Substitutions in a minibinder against an archaeal dITP/XTP pyrophosphatase

The binder covered a patch of helices and loops on dITP/XTP pyrophosphatase from an unclassified member of the Euryarchaeota. Aromatic and aliphatic side chains lay exposed there, among polar and charged ones. Every structure and every effect on binding described here was computed by a predictive model, and none was measured.

Target sequence: MADKRTILFVTSNSGKLDEAKLALHPFGLNVESFHFNEEFPEIEEIQSSELRHVAKDKLRKAVAIVKNSSNKLGVMVEDAGFFIEALDGFPGVYSSYVHKTLGIKGIMKTLTDNKNRDACFKCVIGIHLDGEELFFEGECKGQVSEKALGTNGFGYDPIFVPNQGNGRTFAEMNREEKQKFSHRGKAMEALRAYLQGRNQSPTSNQCSGS

Starting binder, 63 residues: MPNMSVKEKSEHLKKTLNVLDLILKVLAEDYGDPEIRKQYEFFLEMKAQIQIEYDKAKRREAQ

Folding the sequences together gives this model.
Amino acid sequence: MADKRTILFVTSNSGKLDEAKLALHPFGLNVESFHFNEEFPEIEEIQSSELRHVAKDKLRKAVAIVKNSSNKLGVMVEDAGFFIEALDGFPGVYSSYVHKTLGIKGIMKTLTDNKNRDACFKCVIGIHLDGEELFFEGECKGQVSEKALGTNGFGYDPIFVPNQGNGRTFAEMNREEKQKFSHRGKAMEALRAYLQGRNQSPTSNQCSGS
Amino acid sequence: MPNMSVKEKSEHLKKTLNVLDLILKVLAEDYGDPEIRKQYEFFLEMKAQIQIEYDKAKRREAQ
């Protein structure tokens, strides 16, 4: 039987997978992972702060690797970046590699004595759905903390304090708390809303409130 | 849909080059570690590629 309620999420990151499941499973949308090793981004690509270009490339590669998703709702990828204002947006699109190499300690060294701690997480979800490529974005503004705090989450979570998080890092929050503020939570909410509107009758509610 | 200007592209590339210099400095502190050397070499190559793109953008800016 075709499983049109299942999204194939092409990722090797268990944190991303867990957050996608948290966002989508309550609405009857199953998420299955399709695992492949992430590779370092091509050096020759045009440097850009635009995650959408990276997400689009990742989506096209993921569709080619999966080979057949016709019995599923779609194939999904995600690209996220941590953008530090004092570093002119770096690591940005290079966030995963920089985390695996320079790490949180190295990033904190680059910010020593820097008073500008402004930062932003951004996320782009790409989904191939019924022959179309669709993209959903999310953003969370905040600050780089002075030290790493907390053990939840992943990546740069221990050094990021969202502006509306009461001074705690993402790593000091549980998954449900993080989802309320996070770039990925917002992007997943946009995806979910699109999918629900697609399956519901478009009513005359376009001009109503909310 | 407007295209990004050549000047805006060159300014972004220059900022990225400056940050890569900082990263290379941080990695150089531990260059004796083989894994750090591999990372250093990768960022050095990234800098070289971005320098090429920056030089192209600057030449187009000067046309």

The binder presented two helices to the target. On the first, V19 and I23 rested against the target's F90, while E29 formed a salt bridge with the target's K109. On the second, F42, F43 and M46 met the target's I43, Y94, Y97, V98 and T101. Each design was built from the best so far, the incumbent, and compared with it. All substitutions were in the binder.

The first design, E45D, ranked about level with the starting binder. Neither acid held a steady contact with the target, so shortening this second-helix side chain apparently mattered little. It was not kept.

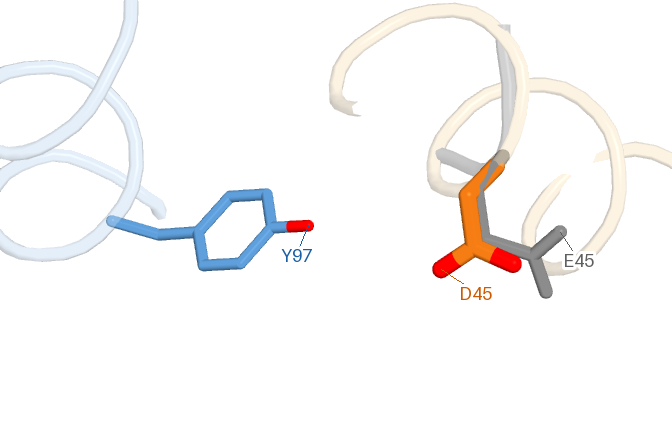
E45D near target Y97, with the old binder laid onto the new pose; in the close-ups, old side chains are gray, new ones orange and target residues blue. Each close-up shows one of several predicted models, with close polar atoms joined by dashes; a bond that most other predictions lack is treated as absent in the text.

L13E, on the first helix, also left predicted affinity about unchanged. Neither leucine nor glutamate engaged the target steadily, and although binder M46 lost touch with target Y94, there was no evident cost. The incumbent stayed.

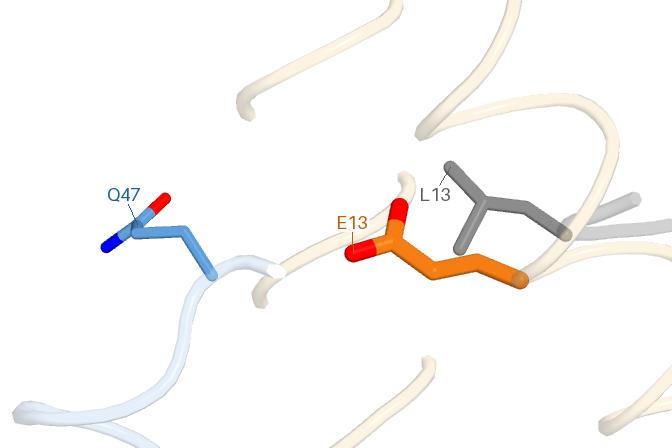
L13E beside target Q47.

V19R with E45D was predicted to weaken binding. Valine had nestled against the target's L87 and F90, whereas the variant could not be placed reliably. Since E45D alone had been neutral, arginine was the likely cause, plausibly too long and too charged for that hydrophobic spot.

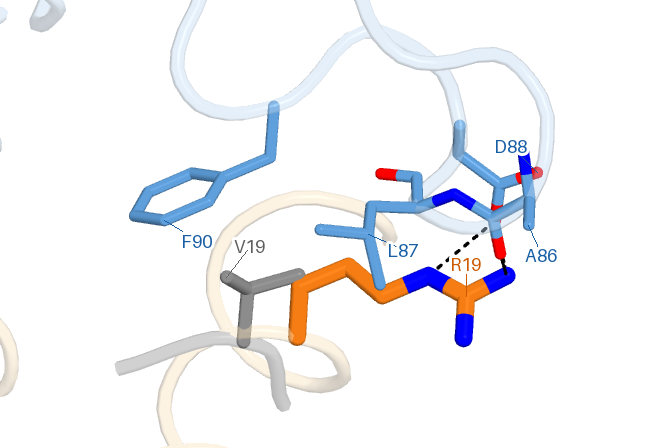
V19R with target A86, L87, D88 and F90.

A design combining K9R and I23W ranked lower. Binder K9 had only grazed target I46, while I23 had lain against the target's F90 and L102. No dependable pose emerged. Tryptophan may have crowded the space that isoleucine filled, though the two substitutions were not separated.

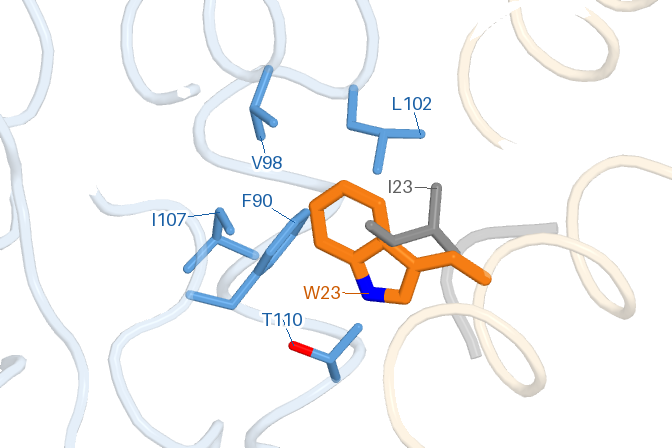
I23W with target F90, V98, L102, I107 and T110.

T16Q with V19K scored below the incumbent. Binder T16 had no steady partner, but the other substitution again replaced the valine on target L87 and F90 with a long, positive side chain. The model found no convincing arrangement. The resemblance to V19R pointed to lysine, without clearing glutamine.

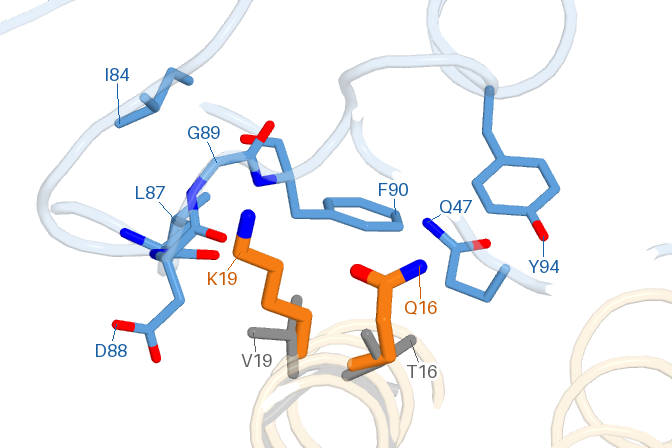
V19K and T16Q, laid onto the earlier design's pose, with target Q47, I84, L87, D88, G89, F90 and Y94.

L13F was predicted to strengthen binding. Phenylalanine reached the target's Q47, where neither leucine nor glutamate had made a lasting contact, and the binder's H12 and I50 both gained packing against target Y94. The broad ring may have helped seat this end of the helix. This design became the incumbent.

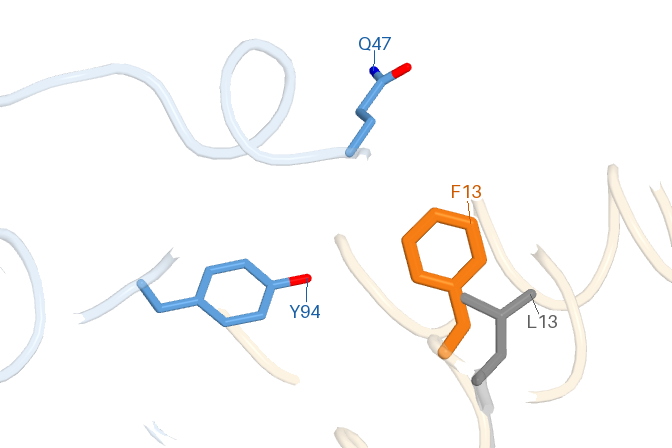
L13F with target Q47 and Y94.

N3Y together with V26T ranked far higher. In the binder's N-terminal loop, asparagine had merely brushed target H53, whereas tyrosine lay against both H53 and K56. On the first helix, threonine kept valine's contact with target K109 and added T110, polar neighbours that could suit its hydroxyl.

The binder also shifted. Its I23 moved from target L102 to T110, and its F43 left T101 and L102. Binder E35 gained a salt bridge with target K105, and binder Q39 a hydrogen bond to the backbone of target G106. The gain could not be assigned to either substitution alone, and both were carried forward.

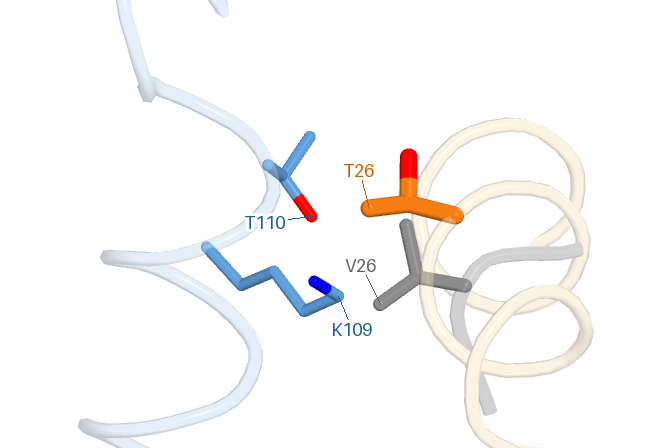
V26T with target K109 and T110.

With M1E, the binder was less likely to bind, by the model. Neither residue at the tip of the chain touched the target steadily, so local contacts did not explain the result. The pose did move: the binder's I23 and L27 settled on target L102, while its M4 left target S48 and the E35 salt bridge disappeared. Methionine was retained.

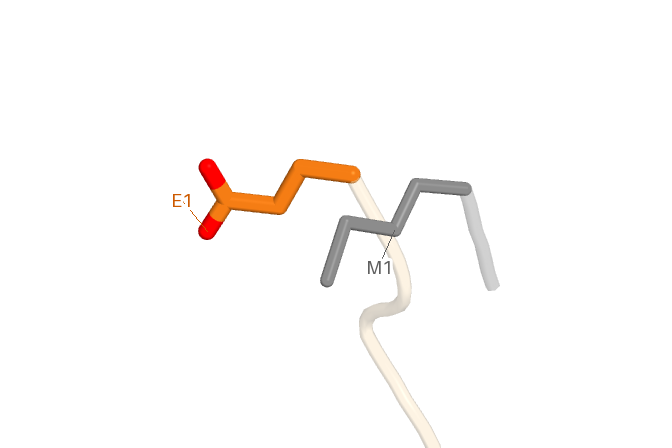
M1E, with the old binder laid onto the new pose and no target residue close enough to draw.

For H12L with Q39H, predicted affinity was far lower. Binder H12 had touched the target's S49 and Y94 and hydrogen-bonded to the latter. Binder Q39 had rested on target K105 and bonded to the G106 backbone. The variant had no trustworthy pose. Leucine lacked a flat ring to lay against tyrosine, and histidine might not have matched glutamine's reach, so either could have been responsible.

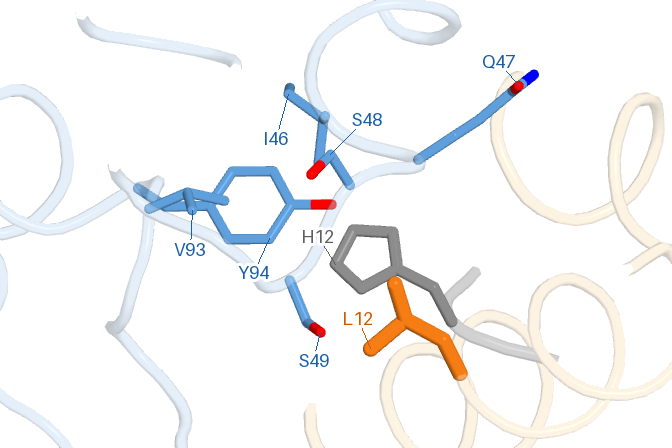
H12L with target I46, Q47, S48, S49, V93 and Y94.

T16M with V19L scored far below the incumbent. By now binder T16 lay on the target's F90 and Y94, next to V19 on L87 and F90, and enlarging both left the binder's placement uncertain. Leucine carried no charge, so size offered a common explanation for the losses with arginine, lysine and leucine at position 19. That remained an inference, as each had come with another substitution.

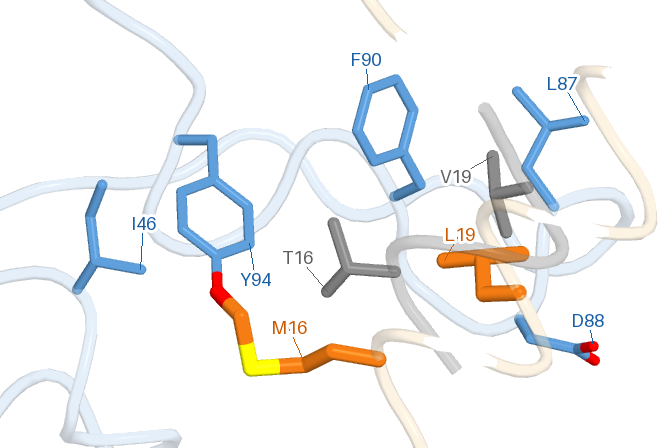
V19L and T16M with target I46, L87, D88, F90 and Y94.

Pairing F13Y with Q39L was predicted to weaken binding greatly. Binder F13 had been only skimming the target's I46 and Y94, and tyrosine added a hydrogen bond to the I46 backbone. Leucine at position 39 sat on target L102 and G106, but could not make glutamine's hydrogen bond. The binder's F42 and M46 also lost contact with target V98 and I43, respectively. Losing a polar anchor on the second helix was a plausible cause, although tyrosine could have contributed.

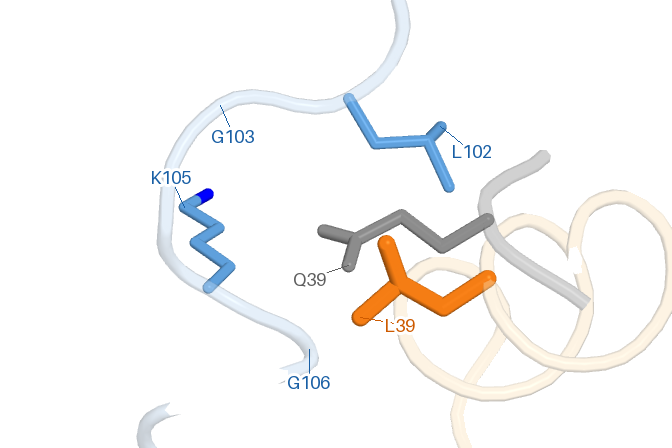
Q39L with target L102, G103, K105 and G106.

Y3A with Q39E ranked about the same as the incumbent. Alanine gave up tyrosine's packing on target H53 and K56, only just reaching H53, while binder M1 picked up target R52. Glutamate lay along the target's L102, G103 and K105 and hydrogen-bonded to the backbone of K105 and G106. With glutamine's length and an oxygen to accept hydrogen bonds, it may have preserved what histidine and leucine could not. Either both changes were tolerated or a gain offset a loss, and neither was kept.

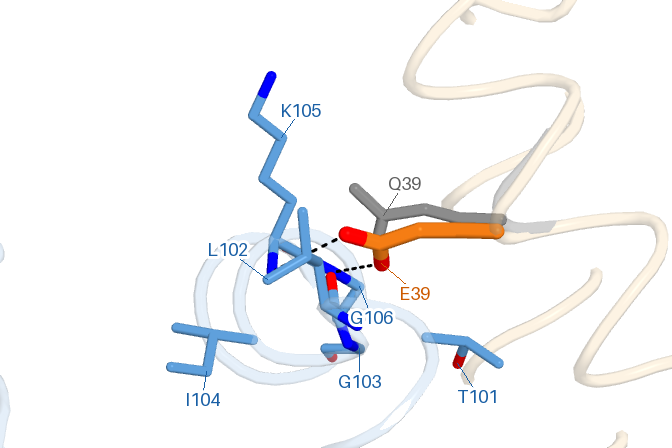
Q39E with target T101, L102, G103, I104, K105 and G106.

M46F with E53Y, both on the second helix, ranked higher. Methionine had spread across the target's I43, F90, Y94, Y97 and V98. Phenylalanine touched just I43, F90 and Y94, but its rigid ring may have fitted these aromatic surroundings better. At binder position 53, glutamate had hardly reached target E44 and Q47. Tyrosine packed on both and hydrogen-bonded to the E44 backbone, also removing a negative charge from beside an acidic residue.

Elsewhere, the binder's I23 and L27 returned to target L102, its Q39 switched its bond from the backbone of target G106 to that of T101, and the E35 salt bridge was lost. The pair entered the incumbent, with the credit undivided.

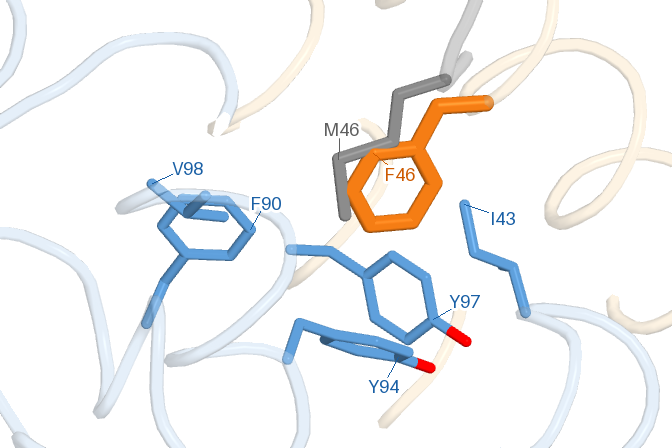
M46F with target I43, F90, Y94, Y97 and V98.

H12F with F43M made the binder more likely to bind, by the model. Phenylalanine at position 12 gave up histidine's hydrogen bond to target Y94, but still packed on Y94 and S49 and extended to S48. Set beside the design containing H12L, this suggested that a ring mattered more than the bond. Methionine at position 43 kept phenylalanine's contact with target L102 and let go of V98. Binder I23 regained target T110, while binder Q39 lost its bond to target T101. Both substitutions were kept, their separate effects unknown.

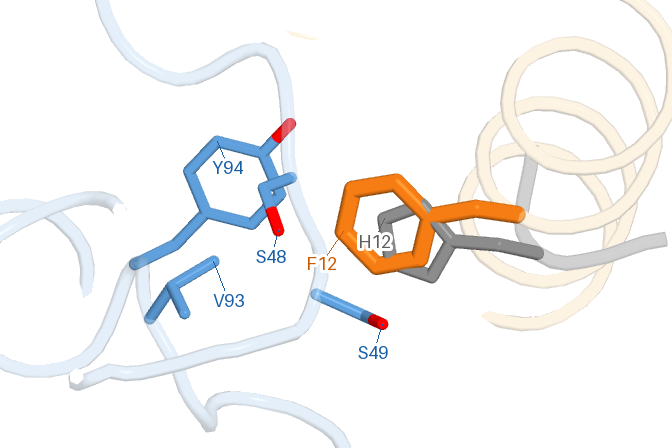
H12F with target S48, S49, V93 and Y94.

I36T with F42A, on the second helix, scored about even with the incumbent. Isoleucine had no steady contact, and threonine only grazed target K109. Alanine still touched target T101, as phenylalanine had, which suggested that the ring added little there. The incumbent was unchanged.

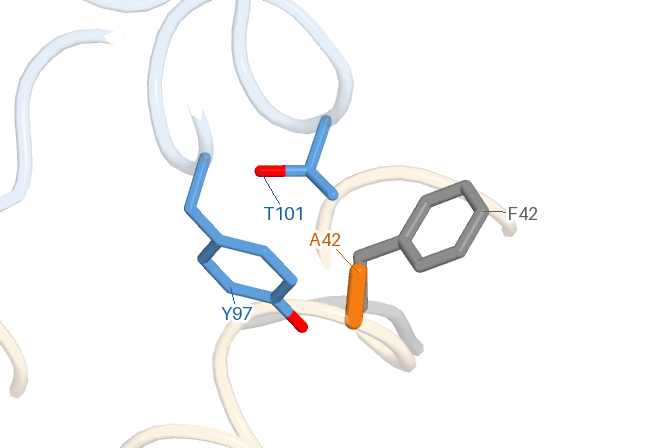
F42A with target Y97 and T101.

The best design overall carried N3Y, H12F, L13F, V26T, F43M, M46F and E53Y. It ranked far above the starting binder, and its predicted interface was confident.

Final binder: MPYMSVKEKSEFFKKTLNVLDLILKTLAEDYGDPEIRKQYEFMLEFKAQIQIYYDKAKRREAQ

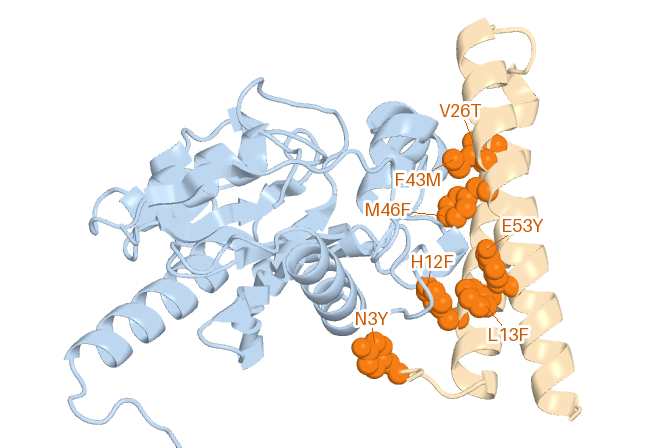
The final complex, with the target pale blue, the binder pale orange and the side chains that differ from the start shown as orange spheres.

Against this target, the predictions favored a hydrophobic centre built around the target's F90, Y94 and L102. Compact binder side chains, T16, V19 and I23, covered F90 with help from L20. Rings at binder positions 12 and 46 met Y94, while the binder's I23, L27 and M43 covered L102. Toward the edges, the favored design had phenylalanine at position 13, tyrosine at 53 against target I43 and E44, and T26 and D30 at target K109, the aspartate forming a salt bridge. Position 39 appeared to want glutamine or glutamate, able to hydrogen-bond to the target's backbone. The rings at binder positions 3 and 42 seemed less essential.

The predictions argued against larger side chains at binder positions 16, 19 and 23, leucine at 12, histidine or leucine at 39, and glutamate at 1. Except for the last, these warnings came from paired substitutions, and the best supported of them was to keep a small valine against the target's L87 and F90.